# Designing a minibinder against a CarD-like domain

The target is a CarD-like/TRCF RNAP-interacting domain-containing protein from an Oscillospiraceae bacterium.

Target sequence: MIISSKGGVFVYKIGEKIIYGQIGVCQVVDVCYKEFIKNKKQEYYILKPIFDENNKIYAPTTNSKIFMRSLISKKEAEDLIIKIPSIIEKTADLQESTKEEYIEKINNHTLENLVELTAFIYTKKKIICKDKKRLNNIDEKYMKIGENLLFGELAAVLDIPLCDVQKYIESRLKK

Starting binder: PSEEEMREAGVRILSKLLSEKEAERILSKYIIPTYYVFPSNSDILVLIFKESGELQYIFEIPAGDYKSLRKFLKIVLNQ

Predicted starting complex, target first:
């Protein structure tokens, strides 16, 4: 499907679901030409976050400073889910992570890095809970961000409710 | 609206939606004016600039939907 515009080629098509930075999964619902900055008319995607459908985001069609990509395929999502146990095993060898390392993994915008992040913090949580301690505020924050981004994309790719993603993963790994 | 009026609106919104610590963090890196577009749909337009003046985010949110606005502001904080 080709979307025409004045003077440009659009990477994403109307109706396509994409990742938009830490917002997560959005659907491209239109393209417009707007002057949000005086004397600077340019083209924008109009995005609707799939979990907040009443909201819109305007994203430049060129030179965006916020990361954008298409969603992974369903096959890629299923392949990632099968790899989760091995990713968890790898993260068991990681040294104590800093806030900056969490930010780097999130800003990489790949699901493998999000699994690594959430697996590391989850493992840390299990160890600390044996001593009746709690995750610090930084770990809790980035665990939540990582989970929302990871489960949000998987929900969209697999076409299941967000609340069912964890159970879906668990069921696939049992067999 | 002027740059100062937009900045003042942003500060008022931040003080209603975020803790004092969160507001300080976001204002150290960003200029967050609130600009009302009064179309038939009653949405507000929120423009978020880096301190350098570079426009980073453009959100359109239903008027009065403070839950959505708080959510987006926390995403900005996490950058």
């Amino acid at each position: 499907m080709i979307i025409s515009s004045k003077g440009g080629v659009f990477v994403y098509k109307i109706g396509e679901k994409i990742i938009y930075g830490q917002i997560g999964v959005c659907q491209v619902v239109d393209v417009c030409y707007k002057e949000f900055i005086k004397n600077k008319k340019q083209e924008y995607y109009i995005l609707k976050p799939i979990f907040d459908e009443n909201n819109k985001i305007y994203a430049p069609t060129t030179n965006s400073k916020i990361f954008m990509r298409s969603l992974i395929s369903k096959k890629e999502a299923e392949d990632l889910i099968i790899k989760i146990p091995s990713i968890i095993e790898k993260t068991a060898d990681l040294q104590e992570s800093t806030k900056e390392e969490y930010i780097e993994k999130i800003n990489n915008h790949t699901l493998e890095n999000l699994v690594e992040l959430t697996a590391f913090i989850y493992t840390k949580k299990k160890i600390i809970c044996k001593d009746k301690k709690r995750l610090n505020n930084i770990d809790e924050k980035y665990m939540k961000i990582g989970e929302n981004l990871l489960f949000g994309e998987l929900a969209a790719v697999l076409d299941i409710p967000l609340c069912d993603v964890q159970k879906y993963i668990e069921s696939r790994l049992k067999k | 609206p002027s740059e100062e009026e937009m900045r003042e609106a942003g500060v008022r919104i931040l003080s209603k939606l975020l803790s004092e610590k969160e507001a300080e963090r976001i204002l150290s890196k960003y200029i967050i004016p609130t600009y009302y577009v009064f179309p038939s749909n009653s949405d507000i337009l929120v423009l978020i600039f880096k301190e350098s003046g570079e426009l980073q985010y453009i959100f359109e949110i239903p008027a009065g939907d403070y839950k959505s606005l708080r959510k987006f502001l926390k995403i900005v904080l996490n950058q």

All structures and effects on binding described here are computed predictions, not measurements.

## The binder's third helix and its surroundings

The first design makes the substitution F72→V in the binder's third helix, where phenylalanine rests against target I23 and N55. The change is predicted to be damaging. Valine only grazes N55, and binder I75 loses contact with target Q22. The short side chain probably cannot fill the ring's space, and the starting binder remains the baseline.

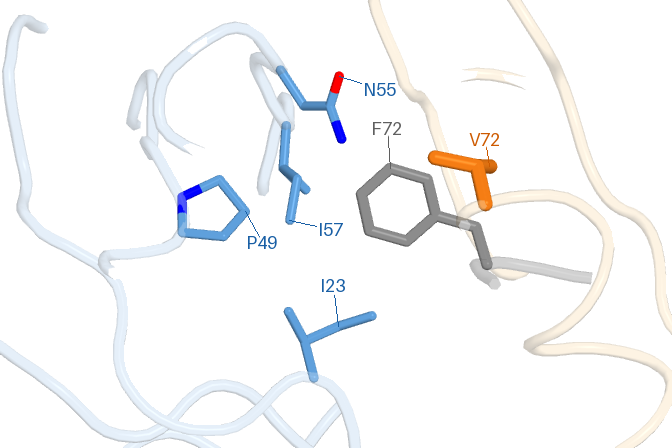
F72→V near target I23, P49, N55 and I57, with the old side chain gray, the new one orange and target residues blue. Throughout, dashed lines are the polar contacts of just the one model drawn; some don't hold up in repeat predictions, and the text doesn't count them.

Next door, K71→E replaces a lysine that forms a salt bridge with target D52. This is computed to be strongly unfavorable, with no reliable binding arrangement emerging. The likely cause is that two negative charges would now face each other.

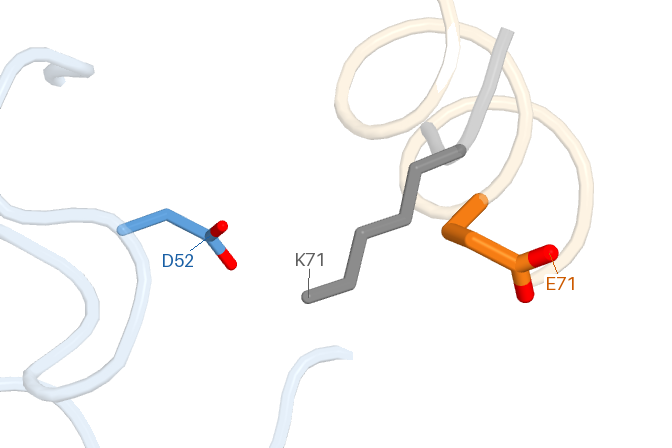
K71→E beside target D52, overlaid on the earlier pose.

L55→P + Y57→W + F72→Y + Q79→E spans the interface. Binder L55, in a loop, contacts target I37; Y57, on the third strand, meets I66; F72 lies against I23 and N55; and the terminal Q79 brushes Q22. The combination is predicted to be advantageous and becomes the baseline.

Binder P55 keeps the I37 contact, while W57 spreads across target Y20, I23 and I66. Binder Y72 retains the old ring's packing and adds hydrogen bonds to D52 and N55, and E79 hydrogen-bonds to the backbone of Q22. Broader hydrophobic burial and new polar contacts may both contribute, but no single substitution can take the credit.

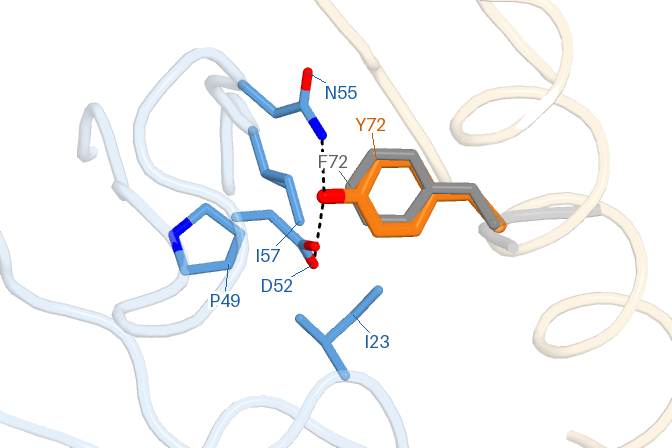
F72→Y among target I23, P49, D52, N55 and I57.

## The strand pairing and flanking contacts

Consider E54→L + E60→N + N78→Y + E79→D. Binder E54 skims target K40 and Q42. Binder E60 pairs its backbone with target K56, lies along K56 and Y58, and hydrogen-bonds to Y58. Near the binder's end, N78 bonds to K141 and E79 to Q22.

The set is predicted to destabilize the complex severely. Binder N60 keeps K56 but loses Y58, and L54 hardly reaches K40. Y78 trades the K141 hydrogen bond for packing and a backbone bond to Q22, which D79 barely contacts. Shortening both glutamates may leave their partners out of reach, though the effects cannot be separated here.

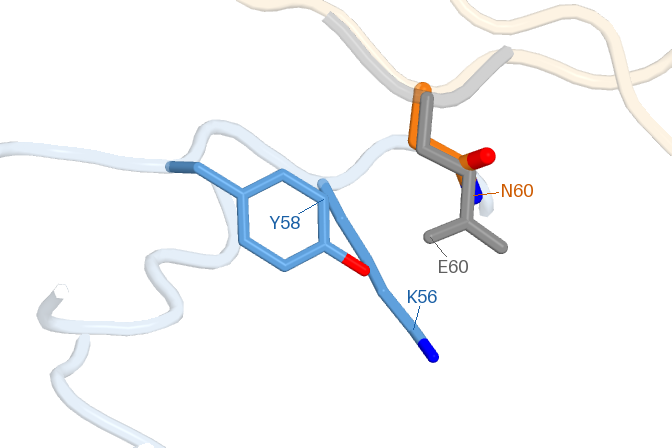
E60→N beside target K56 and Y58.

E51→Y alters a binder loop residue with no persistent target contact. The prediction is that it is very harmful. Tyrosine finds no partner either, but elsewhere target F36 exchanges binder I44 for I48, and binder Q56 and E79 lose their K65 contact and Q22 hydrogen bond, respectively. Local contacts do not explain this; an altered loop shape is one possibility.

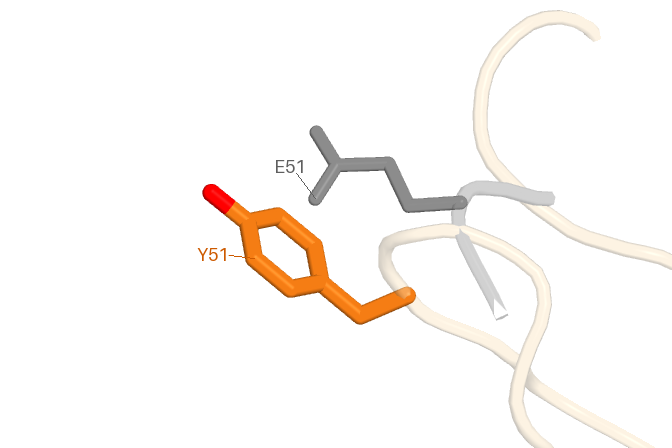
E51→Y, with the old binder overlaid on the new pose and no target residue close enough to draw.

In I44→Y + E60→G + D65→N + Y72→L, binder I44 starts against target F36, E60 against K56 and Y58, D65 loosely near N55, and Y72 at I23, D52 and N55. Together they are computed to be highly unfavorable, and the binder has no dependable placement. Glycine could loosen the paired strand, and leucine lacks tyrosine's ring and hydroxyl, but the blame cannot be apportioned.

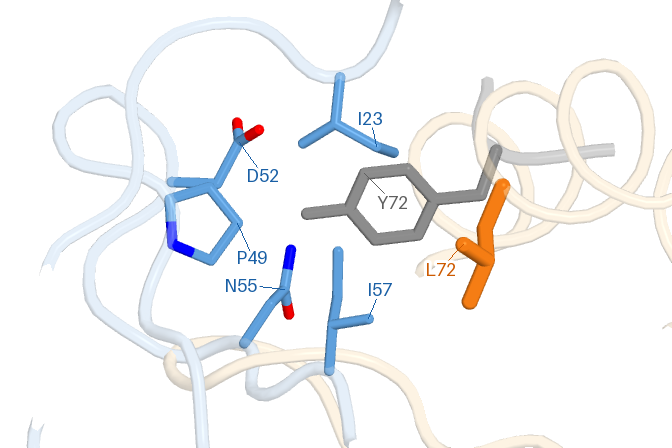
Y72→L near target I23, P49, D52, N55 and I57, overlaid on the earlier pose.

## The loop leading into the third strand

Binder Q56 opens the third strand and leans on target K65 and I66. Q56→N, which removes a methylene, is predicted to be very damaging. Asparagine makes only glancing contact with those residues and Y20. Farther away, binder N78 and E79 lose their hydrogen bonds to K141 and Q22, and I48 displaces I44 at target F36. Reach may matter here.

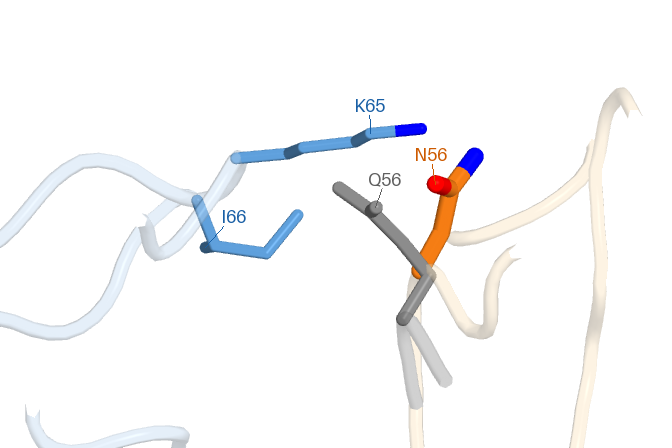
Q56→N beside target K65 and I66.

Q56→Y presents an aromatic ring to the same K65 and I66. The complex is predicted to be greatly destabilized. Tyrosine does pack against both, yet the same distant hydrogen bonds disappear. Touching these residues therefore seems insufficient, and glutamine's slim, flexible shape may let the rest of the binder sit well.

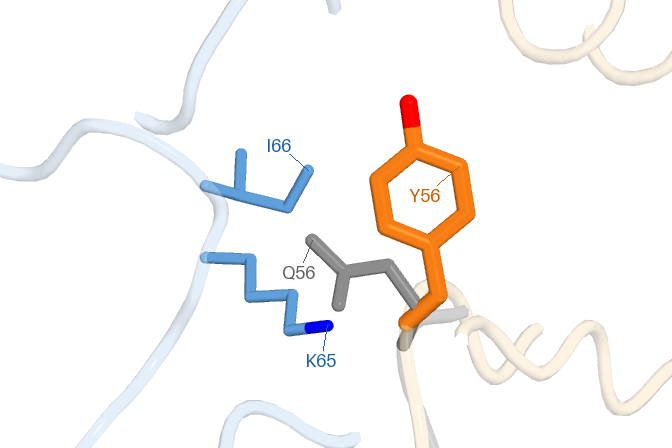
Q56→Y next to target K65 and I66.

One position earlier, P55→N replaces the proline resting on target I37. This substitution is computed to be strongly unfavorable. Asparagine leaves I37 and hovers near K65 and I66, while binder Q56 loses K65. A polar amide plausibly suits the hydrophobic I37 poorly, and the loop also gives up proline's rigidity.

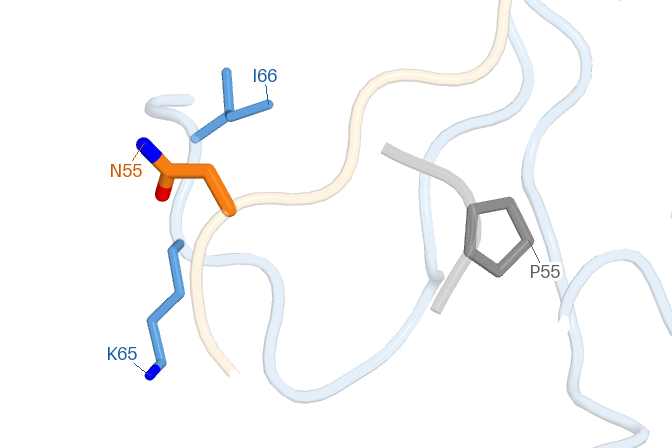
P55→N near target K65 and I66, with the old binder overlaid on the new pose.

## Around target I23 and the neighboring strand

Y72→R exchanges the binder tyrosine that covers target I23 and bonds to D52 and N55. A highly damaging effect is predicted, and no bound pose is trustworthy. Arginine could in principle pair with D52, but its flexible, charged chain is probably a poor replacement for a ring beside I23.

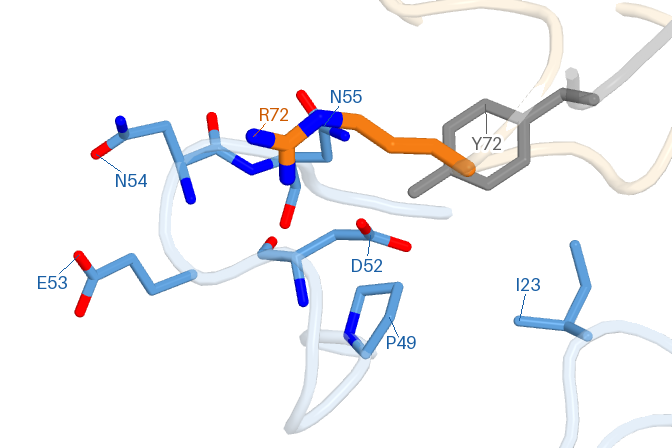
Y72→R near target I23, P49, D52, E53, N54 and N55, overlaid on the earlier pose.

The next design is Y35→F + V46→M + W57→V + E79→Y. Binder Y35 has no lasting target contact, V46 grazes F36, W57 covers Y20, I23 and I66, and E79 holds Q22. The group is predicted to be harmful. F35 still has no partner and M46 packs against F36, but V57 gives up I23 and Y79 disengages. Those losses may outweigh methionine's added contact.

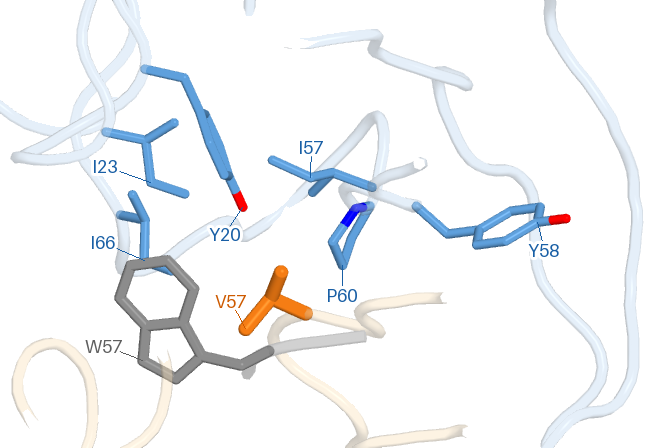
W57→V among target Y20, I23, I57, Y58, P60 and I66.

Q56→S puts a small polar residue where glutamine meets target K65 and I66. It is predicted to destabilize the complex markedly. Serine just brushes Y20 and I66, and binder E79 again loses its bond to Q22. With smaller and bulkier replacements both faring poorly, the site seems to favor glutamine's particular length and shape.

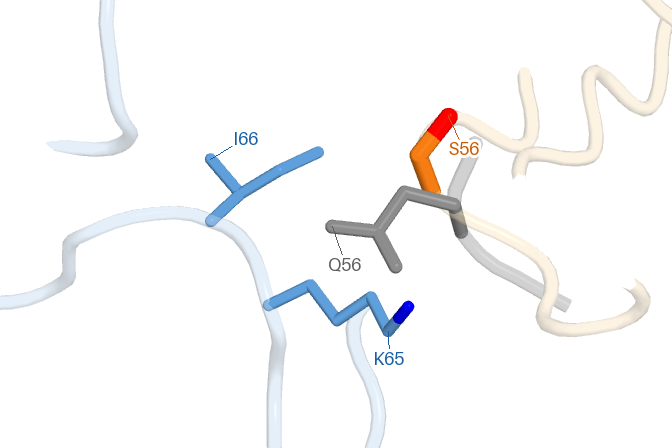
Q56→S near target K65 and I66.

E60→N now appears alone, replacing the glutamate that contacts target K56 and Y58. The computed effect is strongly unfavorable. The backbone hydrogen bond to K56 survives, but the packing and the bond to Y58 vanish. Glutamate's length, and perhaps its charge beside a lysine, appear to add what strand pairing alone cannot. This substitution could account for much of the earlier loss in the design that included it.

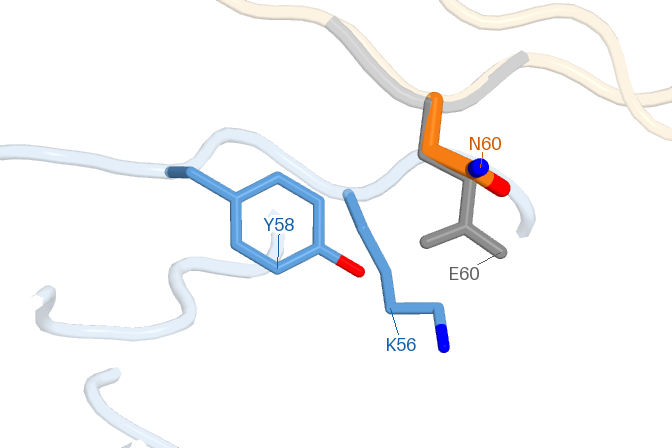
E60→N alongside target K56 and Y58.

With Y72→M, a flexible hydrophobic chain replaces the ring at target I23, D52 and N55. This is predicted to be very harmful. Methionine keeps only its packing on N55, and binder E79 lets go of Q22. Taken together, the variants at binder position 72 suggest a need for an aromatic ring that reaches I23.

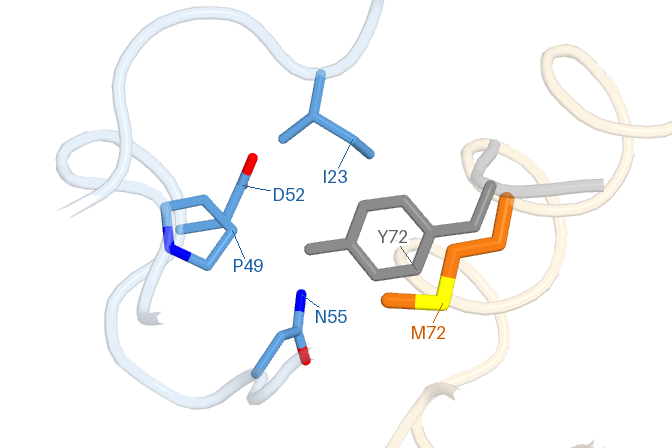
Y72→M near target I23, P49, D52 and N55.

## The first helix and the interface rim

S15→R changes a serine in the binder's first helix that has no steady contact with the target. The substitution is predicted to be helpful and joins the baseline. Arginine has no steady contact either, although binder P55 now also packs against target Y44. The benefit may be indirect, perhaps through arginine's greater helix propensity, but the contacts do not establish a cause.

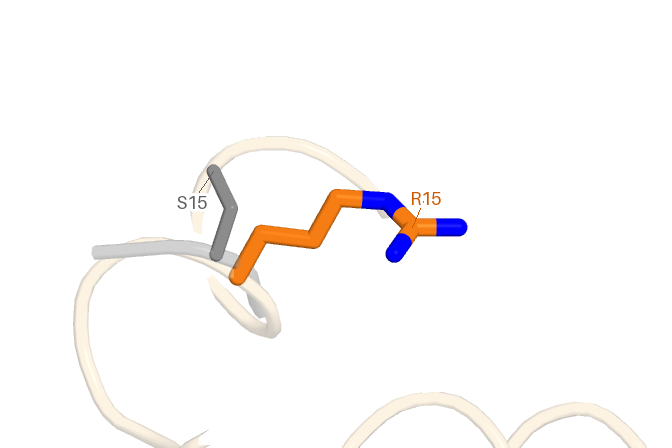
S15→R, with no target residue close enough to draw.

E3→F + G53→S + E54→D + D65→E acts around the rim. Binder E3 and E54 form salt bridges with target K38 and K40, respectively; G53 has no stable partner, and D65 skims N55. The design is computed to be highly unfavorable and yields no credible pose. Removing one acid and shortening another could disrupt both bridges, while replacing glycine could strain the loop. None of these effects is isolated.

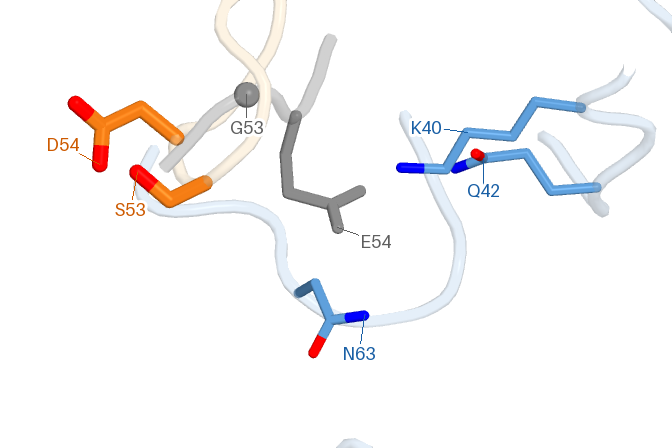
E54→D + G53→S near target K40, Q42 and N63, overlaid on the earlier pose.

## What this target favors

The best design carries S15→R + L55→P + Y57→W + F72→Y + Q79→E. It is predicted to be far more favorable than the start, with a confidently modelled interface.

Final binder: PSEEEMREAGVRILRKLLSEKEAERILSKYIIPTYYVFPSNSDILVLIFKESGEPQWIFEIPAGDYKSLRKYLKIVLNE

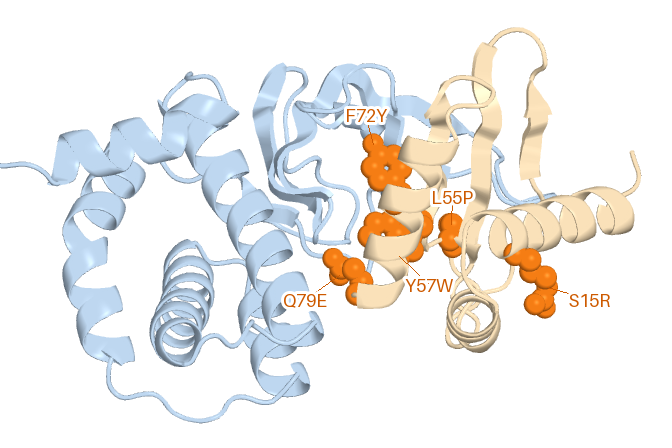
The final complex, with the target pale blue, the binder pale orange and side chains that differ from the start as orange spheres.

The predictions favor a binder strand whose I58 and E60 pair through their backbones with target Y58 and K56. Along it, they favor glutamine at 56 against target K65 and I66, and glutamate at 60 reaching Y58. The best design also has tryptophan at 57 over target Y20, I23 and I66, and nonpolar residues at 44, 46, 48 and 55 covering F36 and I37.

On the binder's third helix, the preference is for a positive charge at 71 opposite target D52 and an aromatic ring at 72 over I23, with tyrosine also able to bond to N55. Binder N78 and E79 provide hydrogen bonds to K141 and Q22, and acids at 3 and 54 meet the target's rim lysines, though none of these is tested alone.

The predictions argue against an acid at binder position 71, a nonaromatic residue at 72, asparagine at 55 or 60, and shorter or bulkier side chains at 56. Positions without target contacts also deserve care: they favor arginine over serine at 15, and glutamate over tyrosine at 51.